# Reworking a Helical Minibinder Against a Phage Tail Assembly Protein

The target was the phage tail assembly protein from Mailhella.

Target sequence: MNDVTPVTVTLNYPVQFGDELVTELKFTRRVRFSDMVDASAGALSMGDMARIIGRLTGQDRQVIMRLEGDDIARVMEAATPFLGSGRTTGE

Starting binder, the first reference: SPRSEEILDEIYDRFQSNDDQDAREVYDIIKRYLEELREEGLEDKNYRMLQIIFRFLESLMEEVEKKKQ

Predicted structure:
């Protein structure tokens, strides 16, 4: 049903969260207003960014905050197209 | 460079600390440094990583601004 092309980031440094070892993050949908509601305090904080990525990937914010090394930049690079509105063609 | 390493270390620390620090401040720091490299024709091994973070912050701040309108 969903027309968005998923992107999977395989982590170079998997993250342990509870009993789960998270080895990948998967972006399957574009950002929604509800994903960003916590940024309503006027200023976007660094913690808000981890929360938004967590919502897009279906992972707890703590998983995002525990990313290591170059995985942080790799995840940010993957997330960026999913933050945009409707201008996805042609770049 | 030692300077770009410090910038990345600060970004990493802020991202992991759940700090209330304004993401715009981080964006402005990166922007100034990338402009300096361009104007002086300098290379930096961390250029690509800083550019990735810069684009992410720019896109996110734009989307948040749309939400406020």
């Amino acid at each position: 049903m969903n027309d968005v092309t998923p992107v999977t980031v395989t982590l170079n440094y998997p993250v342990q969260f509870g009993d789960e070892l998270v080895t990948e993050l998967k972006f399957t949908r574009r950002v929604r207003f509800s994903d960003m509601v916590d940024a309503s305090a006027g200023a976007l904080s660094m913690g808000d960014m981890a929360r938004i990525i967590g919502r897009l990937t279906g992972q707890d914010r703590q998983v995002i905050m525990r990313l290591e090394g170059d995985d942080i930049a790799r995840v940010m690079e993957a997330a960026t197209p999913f933050l945009g509105s409707g201008r996805t063609t042609g770049e | 460079s030692p300077r770009s390493e410090e910038i990345l270390d600060e970004i990493y620390d802020r991202f992991q600390s759940n700090d209330d620090q304004d993401a715009r401040e981080v964006y402005d720091i990166i922007k100034r440094y990338l402009e300096e490299l361009r104007e002086e024709g300098l290379e930096d091994k961390n250029y690509r990583m800083l550019q990735i973070i810069f684009r992410f912050l720019e896109s996110l701040m734009e989307e948040v601004e749309k939400k406020k309108q």

Everything here, from the structures to the effects on binding, was computed; none of these proteins was made or tested in a laboratory.

## The middle of helix 3

The first mutant carried isoleucine 53 to tryptophan, in helix 3 of the binder. Its predicted affinity was lower, so the reference stayed as it was. Ile53 had packed against the target's Met76. Trp53 kept that contact and added the target's Ile72, so contact was not what it lacked. The likelier problem was size: a large, rigid ring may have fitted poorly where a medium-sized aliphatic chain had sat.

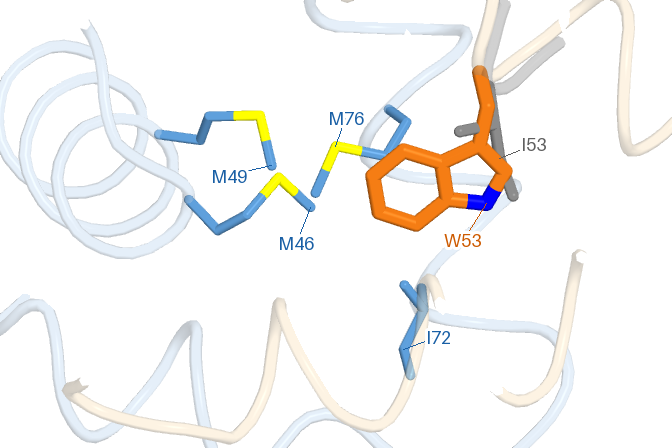
Isoleucine 53 to tryptophan, with the old side chain in gray, the new one in orange, and the target's Met46, Met49, Ile72 and Met76 in blue. These views use one predicted model apiece and draw its polar contacts as dashes; only those that persist from model to model count as bonds in the text.

Two residues further along helix 3, the next mutant had arginine 55 to lysine. The replacement was predicted to be harmless, and the reference did not change. Arg55 had only brushed the target's Thr80, and Lys55 did the same. Both side chains are long and positively charged, so a swap at the rim of the interface probably altered little that the target could sense.

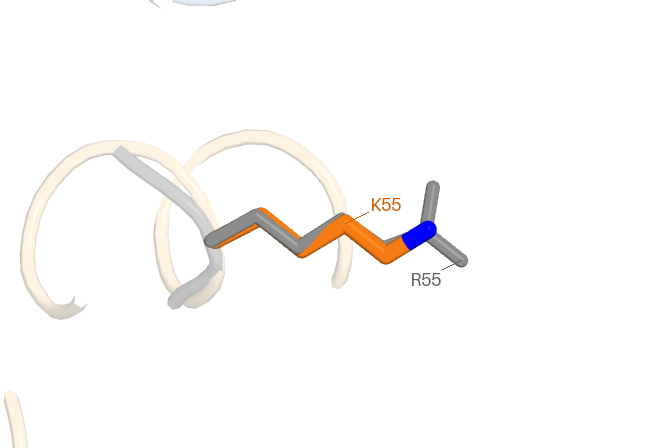
Arginine 55 to lysine, with no target residue close enough to be drawn.

The third mutant combined leucine 57 to serine with glutamate 63 to aspartate, both in helix 3. Together they were expected to hurt badly, and they were dropped. In the reference, Leu57 packed on the target's Met49 and Glu63 on its Met36. The model gave no reliable placement for the mutant, so its new contacts cannot be read. Serine is small and polar and would be a poor partner for a methionine, which may be part of the reason, but the pair was never separated.

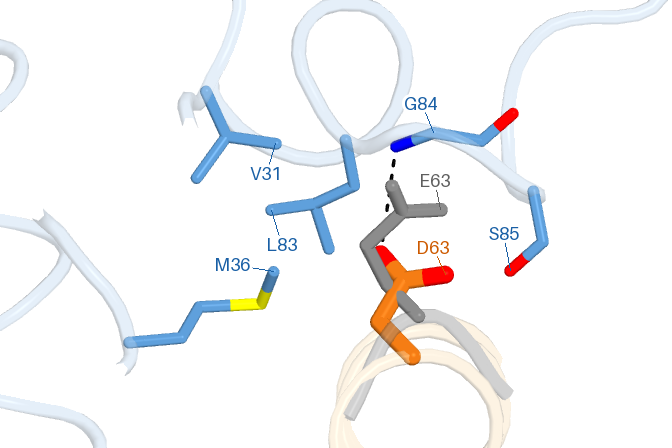
Glutamate 63 to aspartate, with the target's Val31, Met36, Leu83, Gly84 and Ser85.

## Helix 1 and the start of helix 2

Next came tyrosine 12 to phenylalanine, in helix 1. Predicted affinity was essentially unchanged, and the reference kept its tyrosine. Tyr12 had packed on the target's Ile72, and Phe12 did so too. The two differ only by a hydroxyl group, which had no hydrogen bond to the target in this reference, so the aromatic ring was probably what counted here.

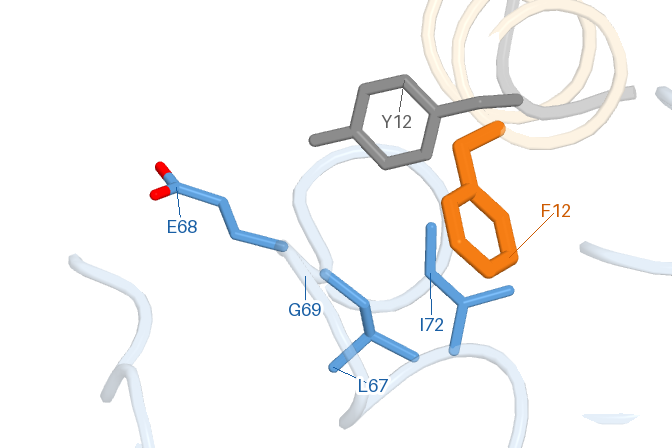
Tyrosine 12 to phenylalanine, with the target's Leu67, Glu68, Gly69 and Ile72.

Another double mutant joined alanine 23 to lysine, at the start of helix 2, with phenylalanine 56 to leucine, in helix 3. It was predicted to be strongly harmful, and neither replacement was kept. Ala23 had packed on the target's Leu44 and paired with it backbone to backbone. Phe56 had touched five target residues: Met49, Ile53, Met76, Ala79 and Leu83. The mutant's own pose was too uncertain to interpret. A long, charged lysine beside a leucine is a plausible culprit, but this mutant alone could not separate the two.

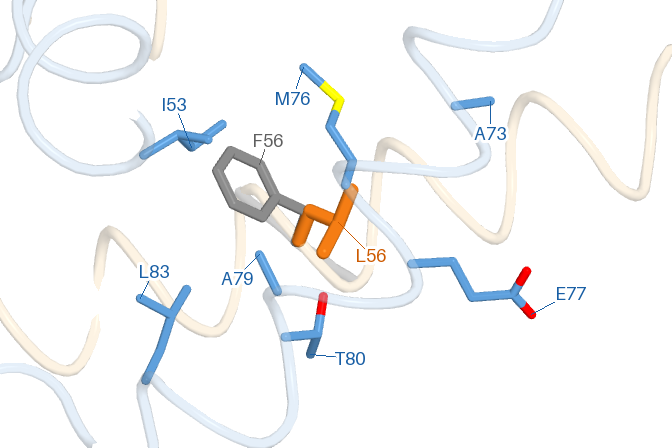
Phenylalanine 56 to leucine, laid onto the earlier design's pose, with the target's Ile53, Ala73, Met76, Glu77, Ala79, Thr80 and Leu83.

## The phenylalanine and leucines of helix 3

Then phenylalanine 56 was tested alone, as phenylalanine 56 to glycine. Surprisingly, the replacement was predicted to be harmless, though the reference kept its phenylalanine. Gly56 has no side chain and only grazed the target's Met76, Thr80 and Leu83. Contacts shifted elsewhere: the binder's Tyr12 reached the target's Gly69 and Asp19 its Met65, while Leu60 let go of Leu44. These changes may have made up for the loss, but the contacts do not settle it.

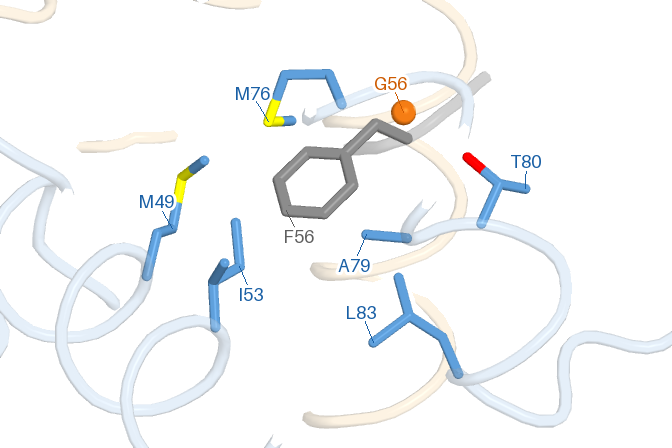
Phenylalanine 56 to glycine, with the target's Met49, Ile53, Met76, Ala79, Thr80 and Leu83.

The following mutant replaced two leucines of helix 3 at once, leucine 57 to phenylalanine and leucine 60 to phenylalanine. Predicted affinity held level, and the reference stayed put. Phe57 kept the target's Met49 and added Met46; Phe60 kept Leu44, Met49, Ile52 and Leu83 and added Met36. Meanwhile the binder's Phe15 lost its contact with Met49. Larger greasy side chains were evidently accommodated by the model, but the extra contact brought no predicted gain.

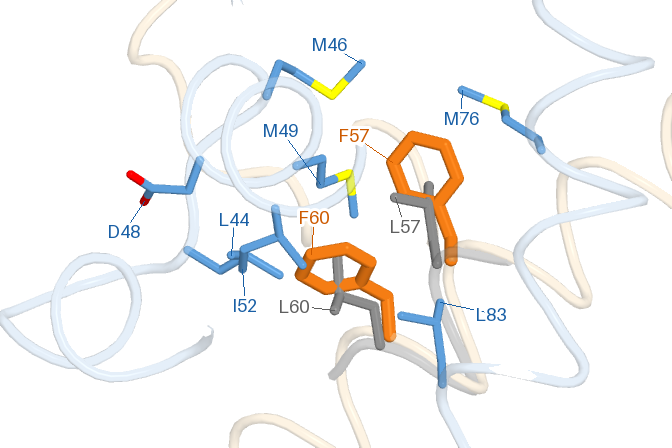
Leucine 60 to phenylalanine and leucine 57 to phenylalanine, with the target's Leu44, Met46, Asp48, Met49, Ile52, Met76 and Leu83.

## The end of helix 1 and the loop after it

Back in helix 1, a mutant paired tyrosine 12 to lysine with serine 17 to aspartate, in the loop that follows. Its predicted affinity was far lower, and the reference was retained. Tyr12 had packed on the target's Ile72, whereas Ser17 had hardly met Met65. No dependable pose came out for the mutant. Trading an aromatic ring for a charged chain next to an isoleucine is a reasonable suspect, although the aspartate may have contributed.

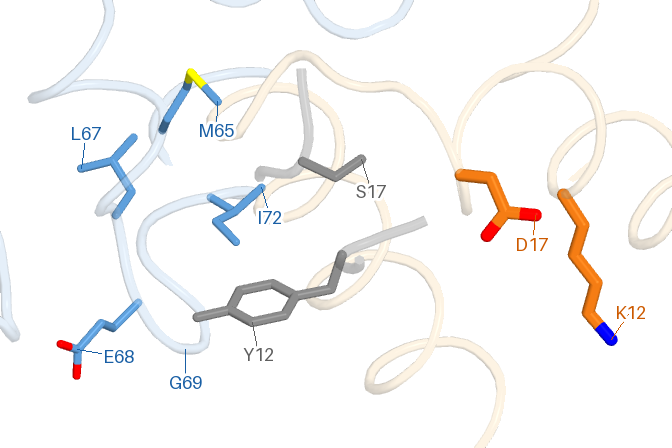
Tyrosine 12 to lysine and serine 17 to aspartate, laid onto the earlier design's pose, with the target's Met65, Leu67, Glu68, Gly69 and Ile72.

Glutamine 16 to serine, near the end of helix 1, made the next mutant. It was predicted to be harmless, and the reference kept its glutamine. The side chain of Gln16 had hydrogen-bonded to the backbone of the target's Leu67; the shorter Ser16 only skimmed Met65 and Leu67. That single bond seems to have been worth little in the prediction, perhaps because small contacts gained by Tyr12, Asp19 and Gln21 of the binder offset it.

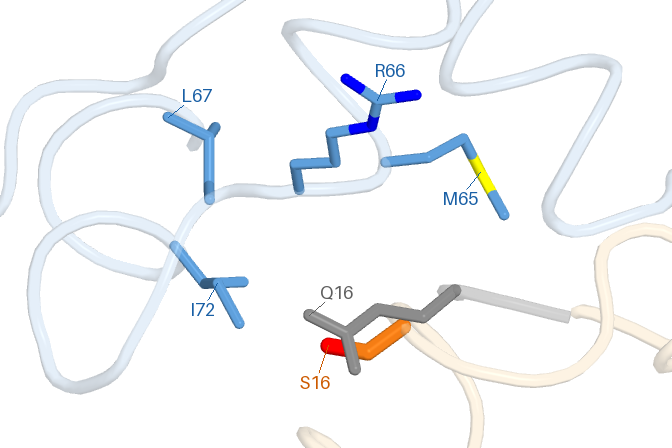
Glutamine 16 to serine, with the target's Met65, Arg66, Leu67 and Ile72.

The same position returned in a mutant with glutamine 16 to arginine and, in the loop, aspartate 19 to glycine. Predicted affinity was much higher, and both replacements passed into a new reference. The side chain of Arg16 hydrogen-bonded to the backbone of the target's Arg66 and Leu67 and packed on Ile72. The backbone of Gly19 bonded to Ser45 and paired with the backbones of Met46 and Gly47, where Asp19 had merely brushed all three. Tyr12 also gained a hydrogen bond to the target's Asp70. Arginine's longer reach and glycine's lack of a side chain both suit these contacts, but the gain belongs to the pair.

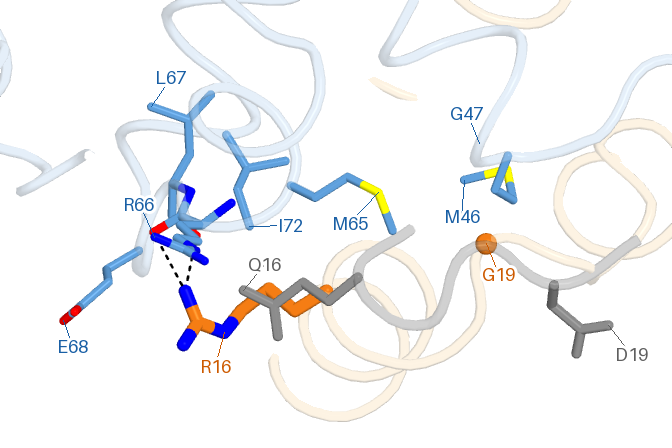
Aspartate 19 to glycine and glutamine 16 to arginine, with the target's Met46, Gly47, Met65, Arg66, Leu67, Glu68 and Ile72.

From that new reference, a mutant combined glutamine 21 to methionine, in the loop, with serine 59 to alanine, in helix 3. The pair was expected to hurt, and it went no further. The contacts at the two sites do not say why: residue 21 kept its backbone pairing with the target's Met46, and residue 59 still only grazed Thr80 and Leu83. Small shifts appeared at Val64 and Lys67 of the binder, but they are weak grounds for an explanation.

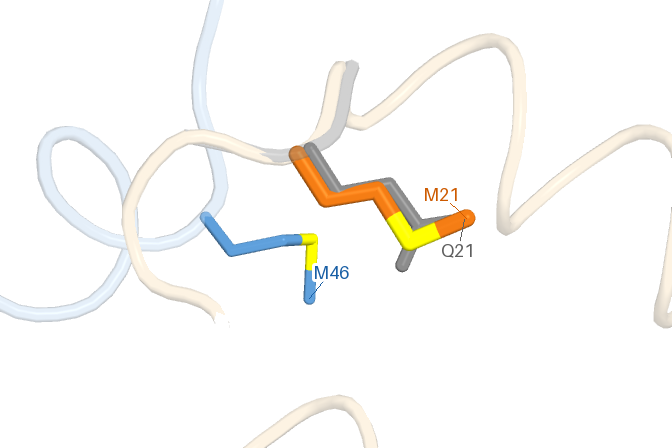
Glutamine 21 to methionine, with the target's Met46.

## Position 53 and its neighbors on helix 3

Position 53 came up again, this time as isoleucine 53 to leucine. The replacement was predicted to be helpful, and Leu53 joined Arg16 and Gly19 in the reference. Ile53 had by then been packing on the target's Ala73 and Met76; Leu53 held both and added Ile72. Leucine is no larger than isoleucine, only differently branched, so shape rather than bulk probably made the difference, in keeping with the poorer showing of tryptophan.

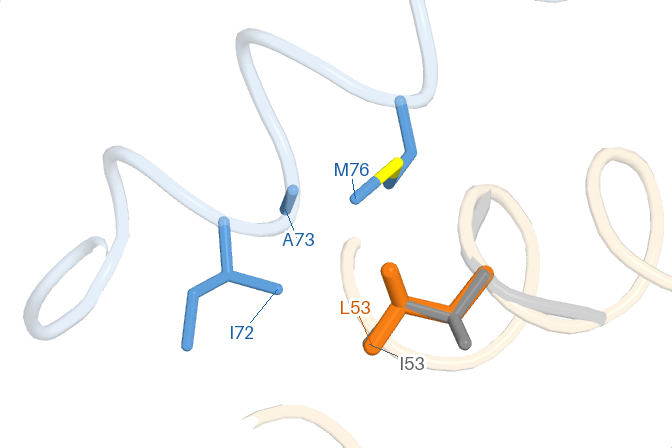
Isoleucine 53 to leucine, with the target's Ile72, Ala73 and Met76.

The next mutant changed that new residue, leucine 53 to aspartate, together with phenylalanine 56 to leucine. It was predicted to be severely harmful, and the reference was left alone. Leu53 had packed on the target's Ile72, Ala73 and Met76, and Phe56 on its usual five residues. The mutant's pose could not be trusted. Placing a negative charge among hydrophobic target residues is the likelier cause, yet leucine 56 was again present and cannot be cleared.

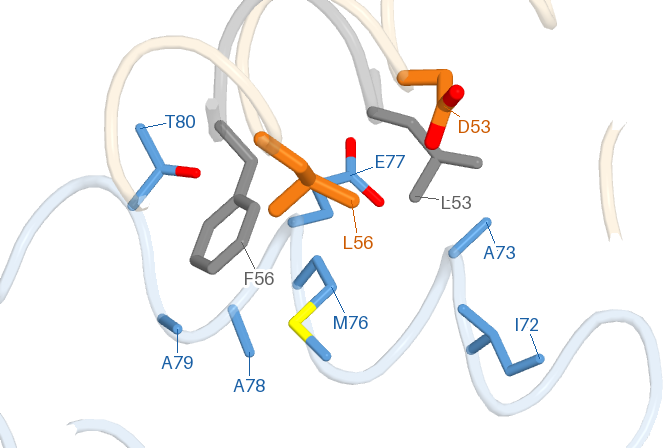
Phenylalanine 56 to leucine and leucine 53 to aspartate, laid onto the earlier design's pose, with the target's Ile72, Ala73, Met76, Glu77, Ala78, Ala79 and Thr80.

Further along helix 3, serine 59 to glutamine was combined with glutamate 63 to leucine. Predicted affinity barely moved, so neither was adopted. Gln59 packed on the target's Thr80, which Ser59 had only brushed. Leu63 kept Glu63's contacts with Met36 and Leu83 and added Val31. Against this, the binder's Val64 lost Met36, which may have cancelled part of the benefit.

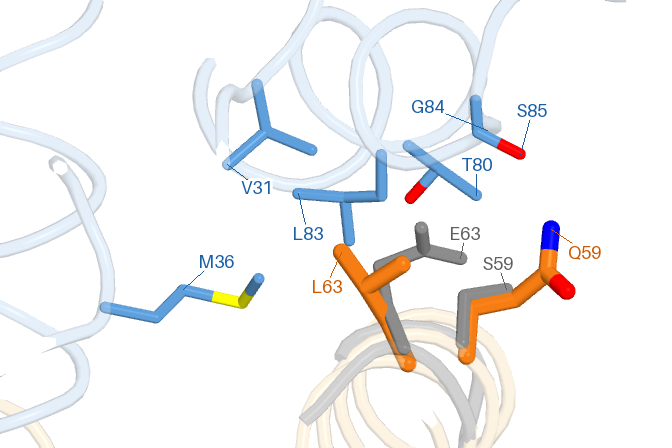
Glutamate 63 to leucine and serine 59 to glutamine, with the target's Val31, Met36, Thr80, Leu83, Gly84 and Ser85.

## Tyrosine 12 and the loop

Tyrosine 12 to tryptophan was the next replacement. It was predicted to be very harmful, and Tyr12 stayed. In this reference, Tyr12 packed on the target's Gly69, Asp70, Ile72 and Ala73 and hydrogen-bonded to Asp70. Trp12 lost both contacts with Asp70, though it bonded to the backbone of Gly69. Arg16 also lost its hydrogen bond to Leu67 and its packing on Ile72. The bulkier ring probably disturbed its neighbor as well as its own site.

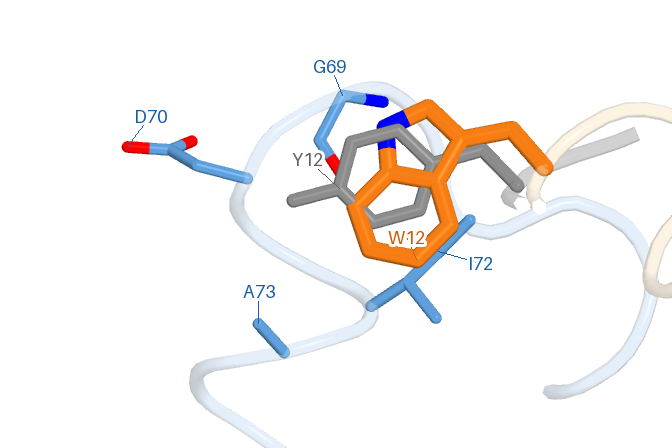
Tyrosine 12 to tryptophan, with the target's Gly69, Asp70, Ile72 and Ala73.

In the loop, aspartate 22 to glutamine followed. The replacement was predicted to be harmless and was not carried forward. Asp22 had skirted the target's Ala43, Leu44 and Ser45, while Gln22 packed on Ala43. Exchanging a charged side chain for a longer neutral one gave a little more contact, but apparently not enough to matter.

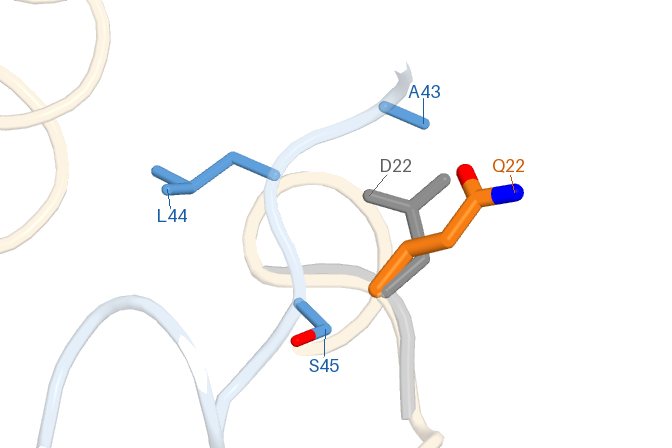
Aspartate 22 to glutamine, with the target's Ala43, Leu44 and Ser45.

## The C-terminal end of helix 3

Near the end of helix 3, a mutant carried valine 64 to tryptophan and lysine 68 to leucine. Predicted affinity was about the same, and the reference did not change. Trp64 kept the target's Met36 and Leu44 and added Gly42 and Ala43. Leu68 had no lasting contact, whereas Lys68 had packed on Ser40 and its side chain had hydrogen-bonded to the backbone of Gly42. Gains at one site may have balanced losses at the other.

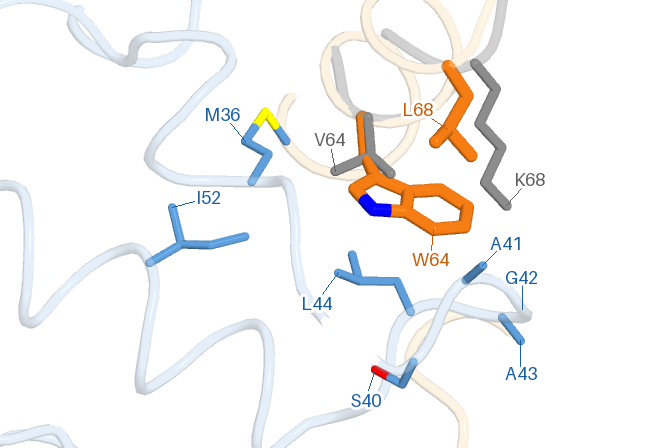
Valine 64 to tryptophan and lysine 68 to leucine, with the target's Met36, Ser40, Ala41, Gly42, Ala43, Leu44 and Ile52.

Glutamate 63 to tryptophan was tried one position earlier. Its predicted affinity was lower, and Glu63 remained. Trp63 kept the target's Met36 and picked up Val31 and Arg32, but gave up Leu83, and the binder's Lys68 lost its hydrogen bond to Gly42. Tryptophan's bulk may have cost more nearby than its new contacts returned.

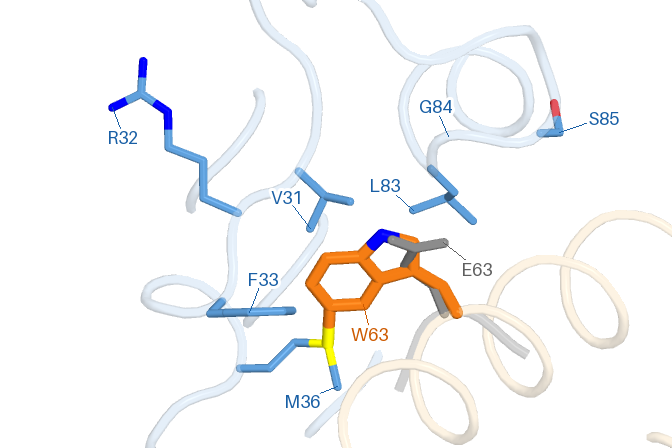
Glutamate 63 to tryptophan, with the target's Val31, Arg32, Phe33, Met36, Leu83, Gly84 and Ser85.

## What this target wants from a binder

The best design overall was the reference left standing here, which differs from the start by Arg16, Gly19 and Leu53. Its predicted affinity was far higher than that of the starting binder.

Final sequence: SPRSEEILDEIYDRFRSNGDQDAREVYDIIKRYLEELREEGLEDKNYRMLQILFRFLESLMEEVEKKKQ

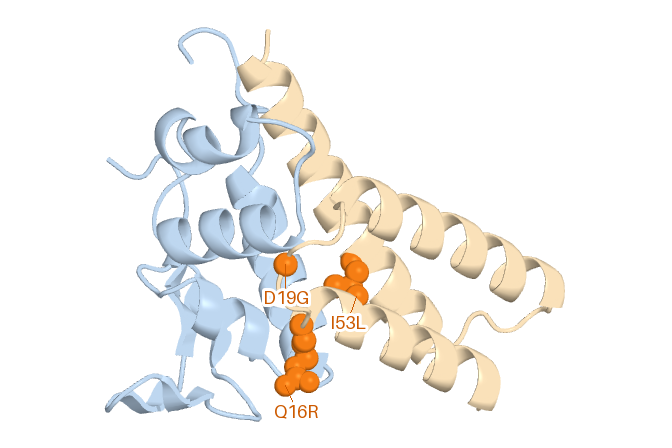
The whole final complex, target in pale blue and binder in pale orange, with the side chains that differ from the start as orange spheres.

The predictions favor a hydrophobic, medium-sized side chain at position 53, facing the target's Ile72, Ala73 and Met76. Leucine did best, isoleucine was adequate, tryptophan was too much, and aspartate failed in company with another replacement. At position 12 they favor tyrosine. Phenylalanine matched it in the first reference, before the hydrogen bond to Asp70 appeared; tryptophan did not fit, and lysine failed alongside a second change.

Where helix 1 runs into the loop, they favor arginine 16 with glycine 19, which together met the target's backbone around Leu67 and from Ser45 to Gly47. Which of the two matters more is unknown. Small alanine 23, against Leu44, looks worth keeping, though lysine there was tested only together with leucine 56.

Along the rest of helix 3, positions 57 and 60 accepted phenylalanine as a pair, and position 63 accepted leucine alongside glutamine 59, but not tryptophan. Position 56 is a caution: phenylalanine touched much of the target, yet glycine was predicted to do as well in the first reference, so a count of contacts is a poor guide on its own. Positions 22 and 55 tolerated the mild changes tried.

What the predictions advise against is charge placed among the target's hydrophobic residues, and tryptophan at positions 12, 53 and 63, even where it adds contacts.